Student: The target is a heavy metal-binding domain-containing protein from Limosilactobacillus.

Target sequence: MEAVDEITLTTTEKIPENDYRIIGLVFGTATGEEKASAHEQAIKVLRDKAKRVGADVVVAMRFESTSSIVTAYGTAVKIVK

Starting nanobody, numbered sequentially along the chain: QVQLVESGGGLVQAGGSLRLSCAASGSTLSGYAFGWYRQAPGKQRELVAAIYASGSSAYGDFVKGRFTISRGNAKNTVYLQMNSLSVEDTAVYYCAAVLDSSGDPQQYYWGQGTQVTVSS

Predicted structure:
């Protein structure tokens, strides 16, 4: 429960075999000359923010980018027992 | 504290348009990201559109260019312009807001929802 990469990211709206409670919108932003590195950094920021709000998963994860900015975003959720 | 109130929902014929509004009260919104979510009966709530503090926006795949999220001039109101509506767009639409602060826990705010019903 301590590692940042324990937050699951998925591009889908559903989590198989689980119900969940929506926490809300999360996003991470990064800049850089190389878009692949900026995508990785944006994901790290997204995971950190999701962890801070107590999420188990980020669903519907997407990227949005301009020429110099990459934003990773999605919906933070908590799995319901 | 921020309170969110949605308006502009109602009954509309397929192919028609509606403009939803989300009025925020309590404080300046210049640090906030906003989202519109929707929930149809028996389905999970899903992201429709988001507008970030940077001014950039994003849309769920099902939107397919039909909807536009924007902020009002005073930036205390967020809009969702919905065009080319179909029966599948019938849902309760919720406004959501979050302050993007790297130093503090994020505080989430949700509105009570406004019903959109699209008739064929």
């Amino acid at each position: 429960m301590e590692a940042v990469d324990e937050i699951t990211l998925t591009t889908t709206e559903k989590i198989p075999e689980n119900d969940y409670r929506i926490i809300g919108l999360v996003f991470g932003t990064a800049t850089g000359e190389e878009k692949a590195s900026a995508h990785e950094q944006a994901i790290k920021v997204l995971r950190d923010k999701a962890k801070r709000v107590g999420a188990d998963v980020v669903v519907a994860m997407r990227f949005e980018s301009t020429s110099s900015i990459v934003t990773a975003y999605g919906t933070a959720v908590k799995i319901v027992k | 504290q921020v309170q969110l109130v949605e308006s502009g929902g109602g009954l509309v014929q397929a192919g028609g348009s509606l403009r939803l509004s989300c009025a925020a009260s309590g404080s300046t919104l210049s640090g906030y990201a906003f989202g519109w979510y929707r929930q149809a009966p028996g389905k999970q709530r899903e992201l429709v559109a988001a507008i970030y503090a940077s001014g950039s926006s994003a849309y769920g795949d099902f939107v397919k260019g039909r909807f536009t999220i924007s902020r009002g001039n005073a930036k205390n109101t967020v809009y969702l312009q919905m065009n080319s509506l179909s029966v599948e767009d019938t849902a309760v639409y919720y406004c959501a807001a979050v302050l993007d602060s790297s130093g503090d826990p994020q505080q989430y705010y949700w509105g009570q929802g406004t019903q959109v019903t699209v008739s064929s």

All structures and binding effects here are predicted rather than measured.

What is the verdict on Y108T?

Tutor: Neutral, by prediction. In the parent, Y108 in the binder's CDR3 lies against target I23, G24, L25 and V53 and hydrogen bonds to the L25 backbone. The threonine variant cannot be placed reliably, so contacts do not explain why losing the ring is tolerated. The starting design remains the parent.

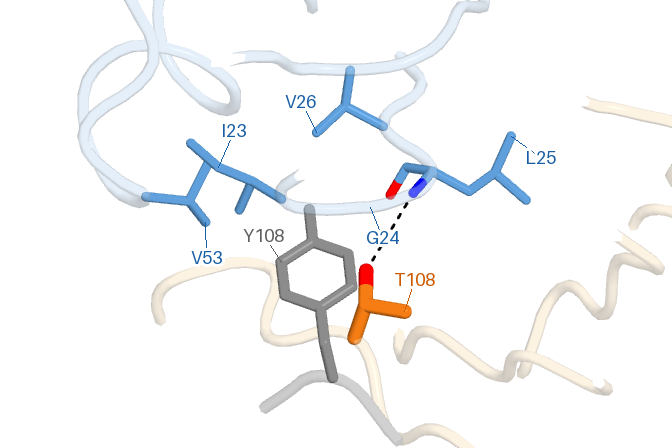
Y108T beside target I23, G24, L25, V26 and V53, with the old side chain gray, the new one orange and target residues blue. Dashes in these pictures mark polar contacts in a single prediction; only those that persist from model to model count as bonds in the text.

Student: Is A58I expected to be affinity-enhancing or affinity-reducing?

Tutor: Expected to be neither. Binder A58, in CDR2, touches target Y73. The larger isoleucine keeps that contact and also reaches target E64, but the extra reach brings no clear benefit, and the edit is not kept.

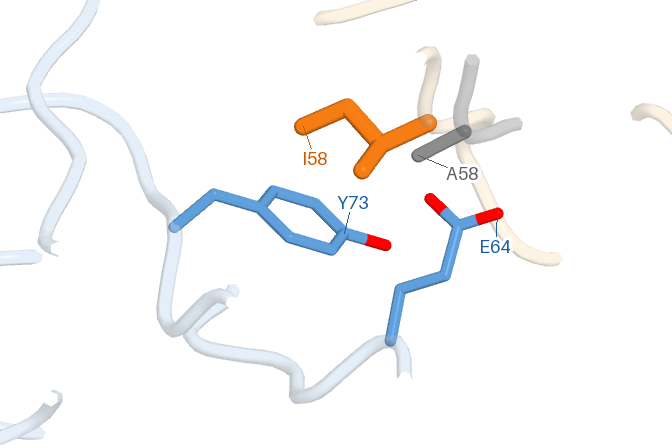
A58I with target E64 and Y73.

Student: Does Y108I impair binding to the target?

Tutor: Yes, predicted binding is impaired. Isoleucine is hydrophobic, like the target patch around L25, but its side chain cannot make tyrosine's hydrogen bond. With no trustworthy model of the complex, it is unclear why it fares worse than threonine. Y108 stays.

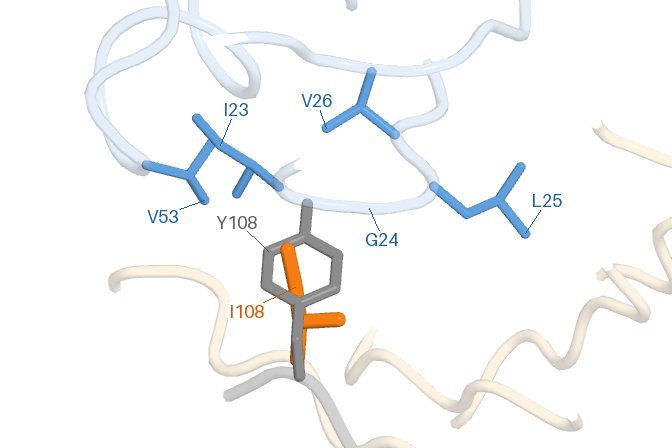
Y108I with target I23, G24, L25, V26 and V53.

Student: Rate S57N: helps, hurts, or neutral?

Tutor: Neutral in the predictions. Binder S57, in CDR2, only grazes target E64, and the placement of asparagine is uncertain. Exchanging small polar residues probably matters little where there is so little contact to lose. The parent is unchanged.

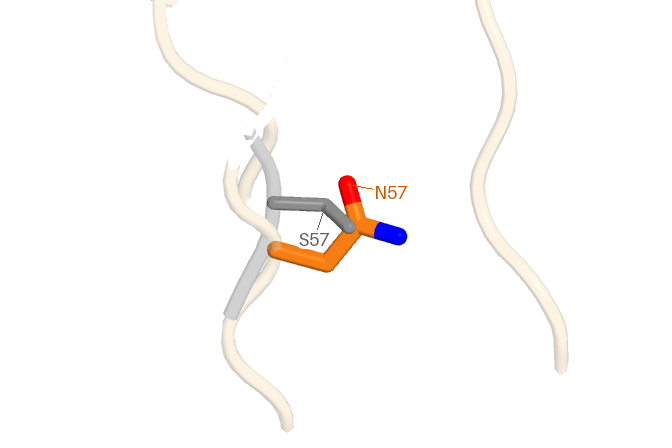
S57N, with no target residue near enough to be drawn.

Student: Verdict on Y108V?

Tutor: Predicted to be detrimental, so it is dropped. No dependable pose shows what becomes of tyrosine's contacts. Valine is about the size of the tolerated threonine, so lost bulk cannot be the whole explanation. Threonine and tyrosine both carry a hydroxyl, which valine and isoleucine lack, and that may matter beside the target's L25 backbone.

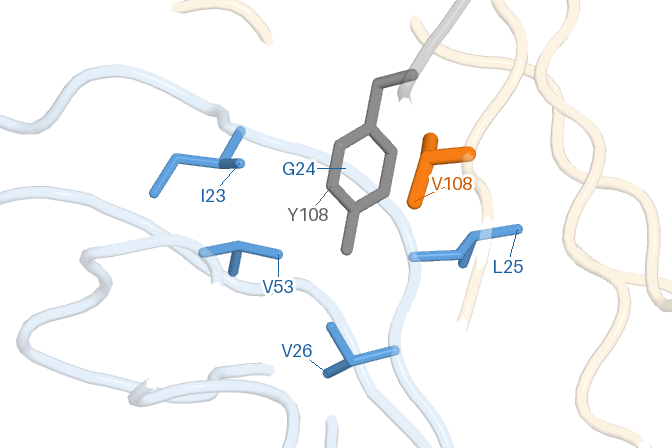
Y108V with target I23, G24, L25, V26 and V53.

Student: Is D100L expected to enhance or reduce affinity?

Tutor: Expected to reduce it. Binder D100, in CDR3, rests on target F27 and forms a salt bridge with K49 on a target helix. Leucine's position is unresolved, but it has no charge to pair with lysine, which is a plausible cause of the loss. The parent keeps D100.

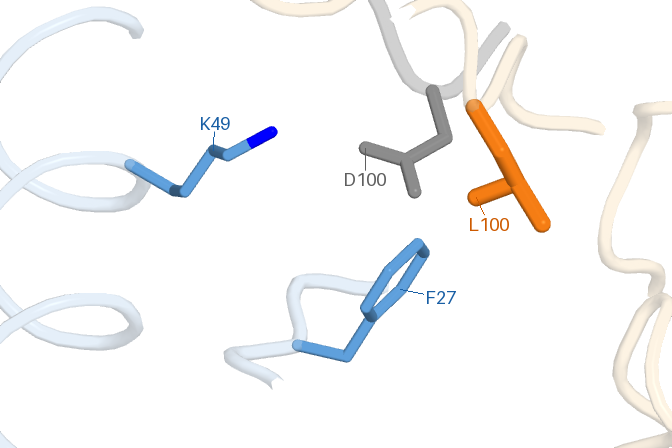
D100L with target F27 and K49.

Student: Does D100E+Y108D impair binding?

Tutor: Yes, binding is predicted to suffer, and the pair is set aside. Glutamate preserves the negative charge that faces target K49, while aspartate puts a short, charged group where a ring covered hydrophobic target residues. The second change is chemically harsher, but the edits come together and yield no reliable structure, so neither can be assigned the loss.

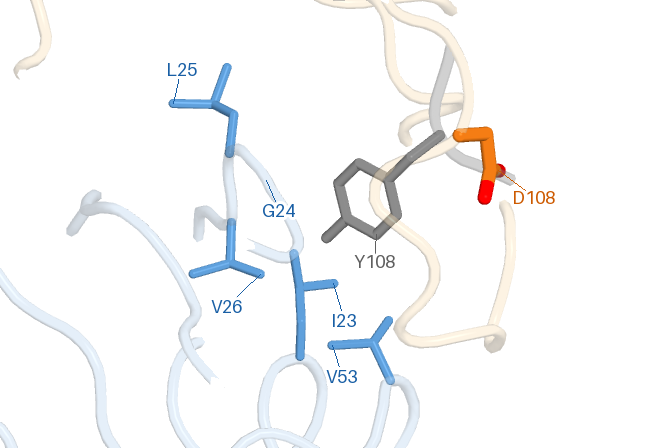
Y108D, from the variant laid onto the parent's pose, with target I23, G24, L25, V26 and V53.

Student: Rate S56R+A58F: helps, hurts, or neutral?

Tutor: Helps, with a large predicted gain. Both edits are in CDR2. Where A58 touched only target Y73, F58 lies against F27, E64, T71 and Y73. S56 had no lasting contact, whereas R56 brushes target E64, S65, T66, I69 and T71. Elsewhere, binder E46 now touches target E13, and binder Y52 loses contact with target Y73.

A phenyl ring plausibly suits these strands, which offer two aromatic partners, but neither edit appears alone, so the credit belongs to the pair. This variant becomes the parent.

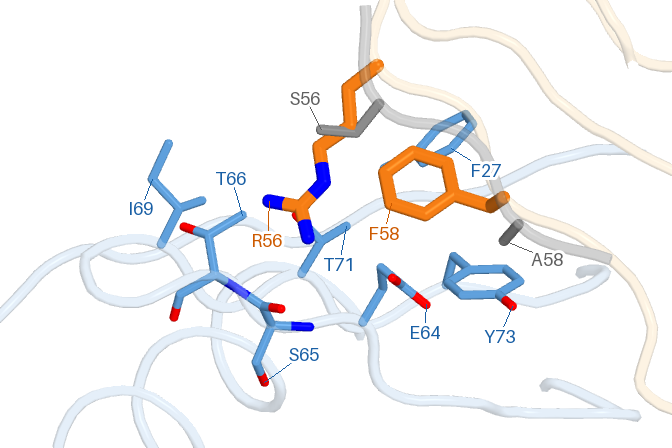
S56R+A58F with target F27, E64, S65, T66, I69, T71 and Y73.

Student: Verdict on G103D?

Tutor: Computed to be neutral. Neither glycine nor aspartate at this CDR3 position makes a consistent contact with the target, so the added charge apparently has nothing to act on. The edit is not carried forward.

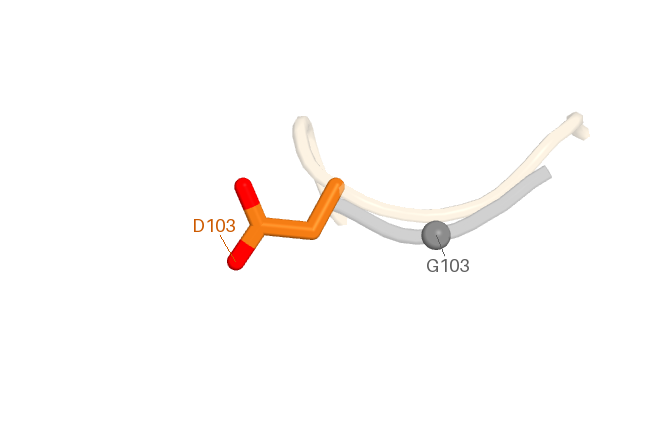
G103D, with no target residue close enough to show.

Student: Is A33Y+Y108I expected to be affinity-enhancing or affinity-reducing?

Tutor: Expected to be strongly reducing. Binder A33, in CDR1, sits against target F27, where a tyrosine might crowd the interface. Y108I again removes the ring and hydroxyl that engage target L25. It was unfavorable alone in the earlier parent, but the share due to A33Y is unknown, and no firm pose confirms crowding. The parent stands.

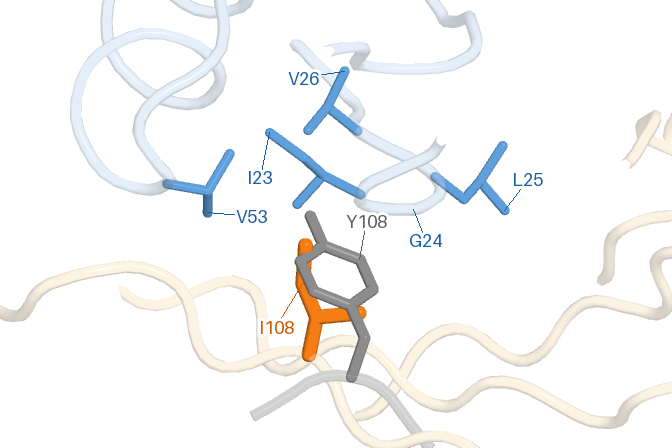
Y108I, one edit of the pair, with target I23, G24, L25, V26 and V53.

Student: Does Y108F impair binding?

Tutor: Yes, modelled binding is severely impaired. Phenylalanine still meets target I23, G24 and V53, but loses both the packing against L25 and the hydrogen bond to its backbone. Contact between binder E46 and target E13 also disappears. Since the edit removes only a hydroxyl, that group probably helps seat the ring against the strand. Y108 is retained.

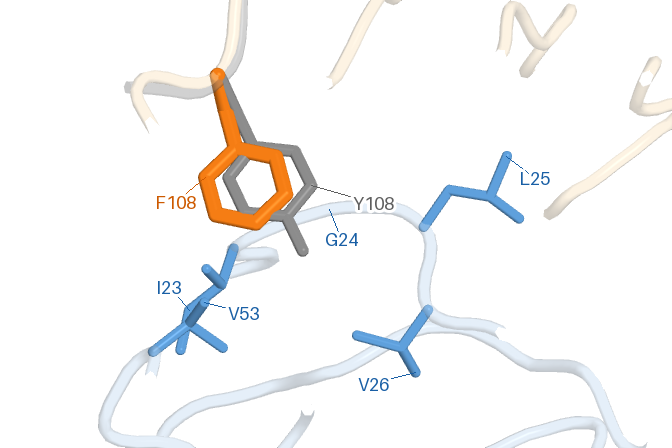
Y108F with target I23, G24, L25, V26 and V53.

Student: Rate R56Y+Y108H: helps, hurts, or neutral?

Tutor: Hurts, according to the predictions. Y56 trades arginine's light contacts for packing against target E64 and Y73. H108 keeps the hydrogen bond to the target's L25 backbone, but its smaller ring covers only G24. Binder V98 gains contact with target F27, while binder E46 and F58 lose target E13 and T71, respectively.

The hydrogen bond may be insufficient without the surrounding packing, although R56Y could also contribute to the loss. Neither edit is kept.

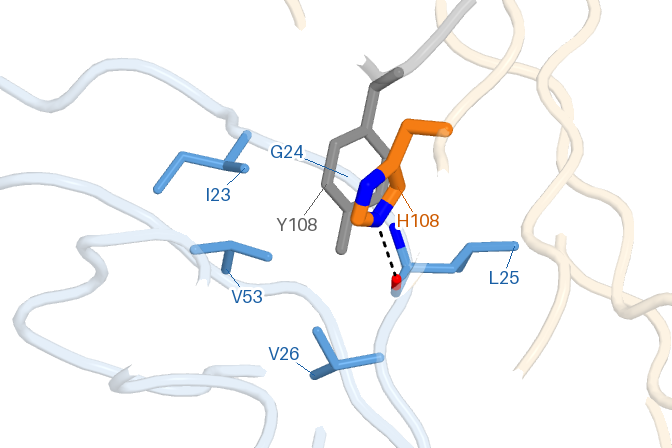
Y108H with target I23, G24, L25, V26 and V53.

Student: Verdict on A33M+F58M?

Tutor: Predicted to be highly detrimental. In the parent, both positions touch target F27, and F58 also spans E64, T71 and Y73. Methionine adds bulk at 33 and replaces a flat ring with a flexible chain at 58. Either could disturb the fit, but the variant's geometry is too uncertain to say. A33 and F58 stay.

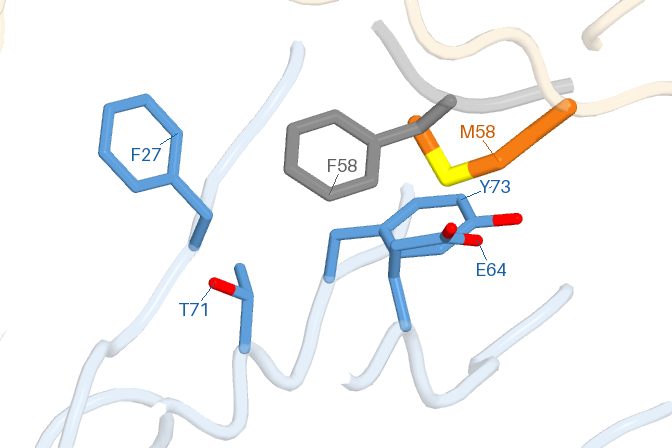
F58M with target F27, E64, T71 and Y73.

Student: Is Y108W expected to raise or lower affinity?

Tutor: Expected to lower it greatly, so the parent is unchanged. Tryptophan is aromatic and can donate a hydrogen bond, but it is wider than tyrosine and its donor sits elsewhere. It may not fit between target V53 and the I23 to L25 strand, though there is no reliable pose to check this against.

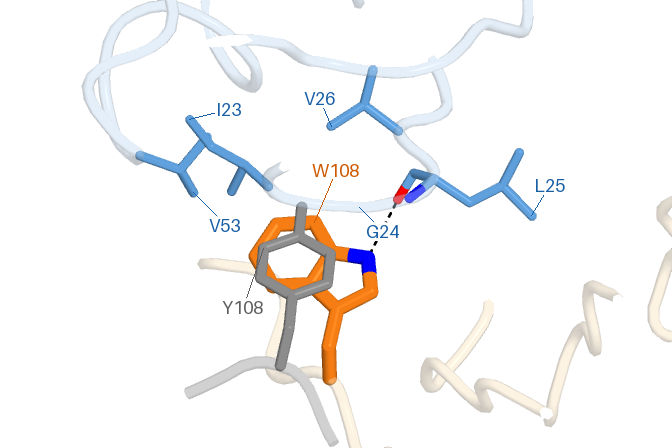
Y108W with target I23, G24, L25, V26 and V53.

Student: Does Y52M impair binding?

Tutor: No, it greatly improves predicted binding. This CDR2 position touches target F27 both before and after, so the contacts alone do not explain the gain. One possibility is that flexible methionine settles against F27 more easily than a rigid ring does, now that binder F58 leans on the same residue. This variant becomes the parent.

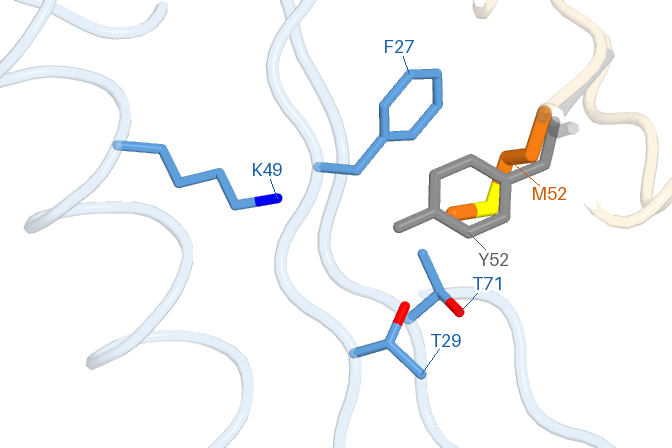
Y52M with target F27, T29, K49 and T71.

Student: Rate D100E: helps, hurts, or neutral?

Tutor: It is predicted to help, and it is kept. The salt bridge from binder D100 to target K49 gives way to a backbone hydrogen bond between E100 and K49. Binder R56 also gains a hydrogen bond to the backbone of target E64.

The longer side chain may let the binder settle differently while keeping a negative charge in the lysine's neighborhood, which leucine could not do. This also points to Y108D as the liability in D100E+Y108D, although that variant had a different parent.

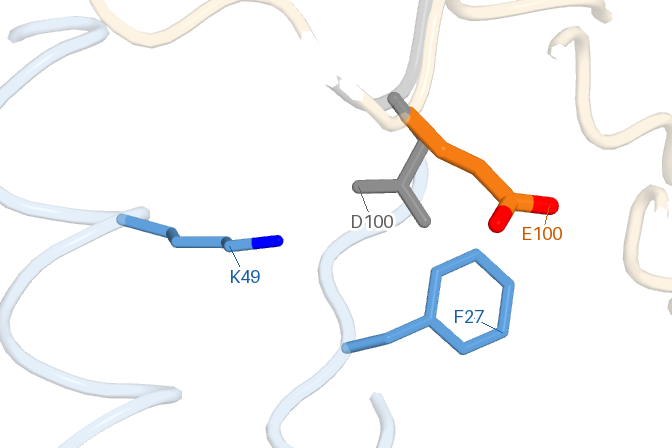
D100E with target F27 and K49.

Student: Which design ranks best overall?

Tutor: The one carrying Y52M+S56R+A58F+D100E. Its predicted binding is far better than that of the start, and its interface is modelled with confidence.

Its sequence: QVQLVESGGGLVQAGGSLRLSCAASGSTLSGYAFGWYRQAPGKQRELVAAIMASGRSFYGDFVKGRFTISRGNAKNTVYLQMNSLSVEDTAVYYCAAVLESSGDPQQYYWGQGTQVTVSS

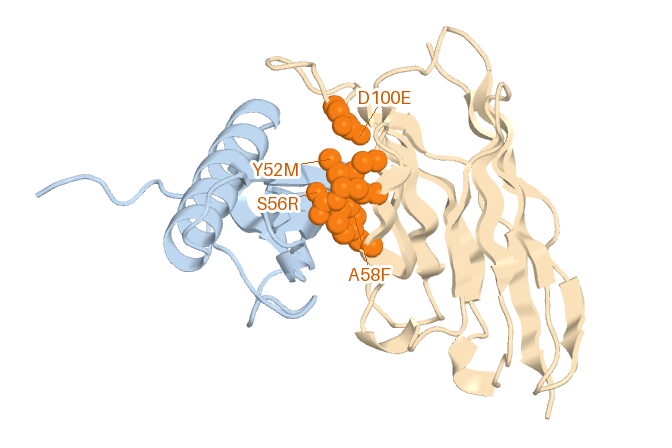
The whole final complex, with the target pale blue, the binder pale orange and the side chains of M52, R56, F58 and E100 as orange spheres.

Student: What does this target want from a binder?

Tutor: The predictions favor hydrophobic cover over the target's strands, secured by hydrogen bonds. At binder position 108 they favor tyrosine, which covers target I23, G24, L25 and V53 while bonding to the L25 backbone. Around target F27 and Y73, they favor methionine at 52 and phenylalanine at 58, together with arginine at 56, which bonds to target T71 and the E64 backbone. At 100, near target K49, they favor an acidic residue, with glutamate ahead in the final setting.

The binder's framework also contributes, although no variant tests it: Y37 bonds to target T75, L47 meets target L25 and Y73, D61 pairs with target R62, and W110 engages target I22 and the I23 backbone.

The predictions argue against leucine at 100 and against replacing Y108, even with phenylalanine or tryptophan. Only threonine is tolerated there, in the starting design and without gain. Keeping alanine at 33 and the ring at 58 also looks prudent, though that evidence comes only from paired edits.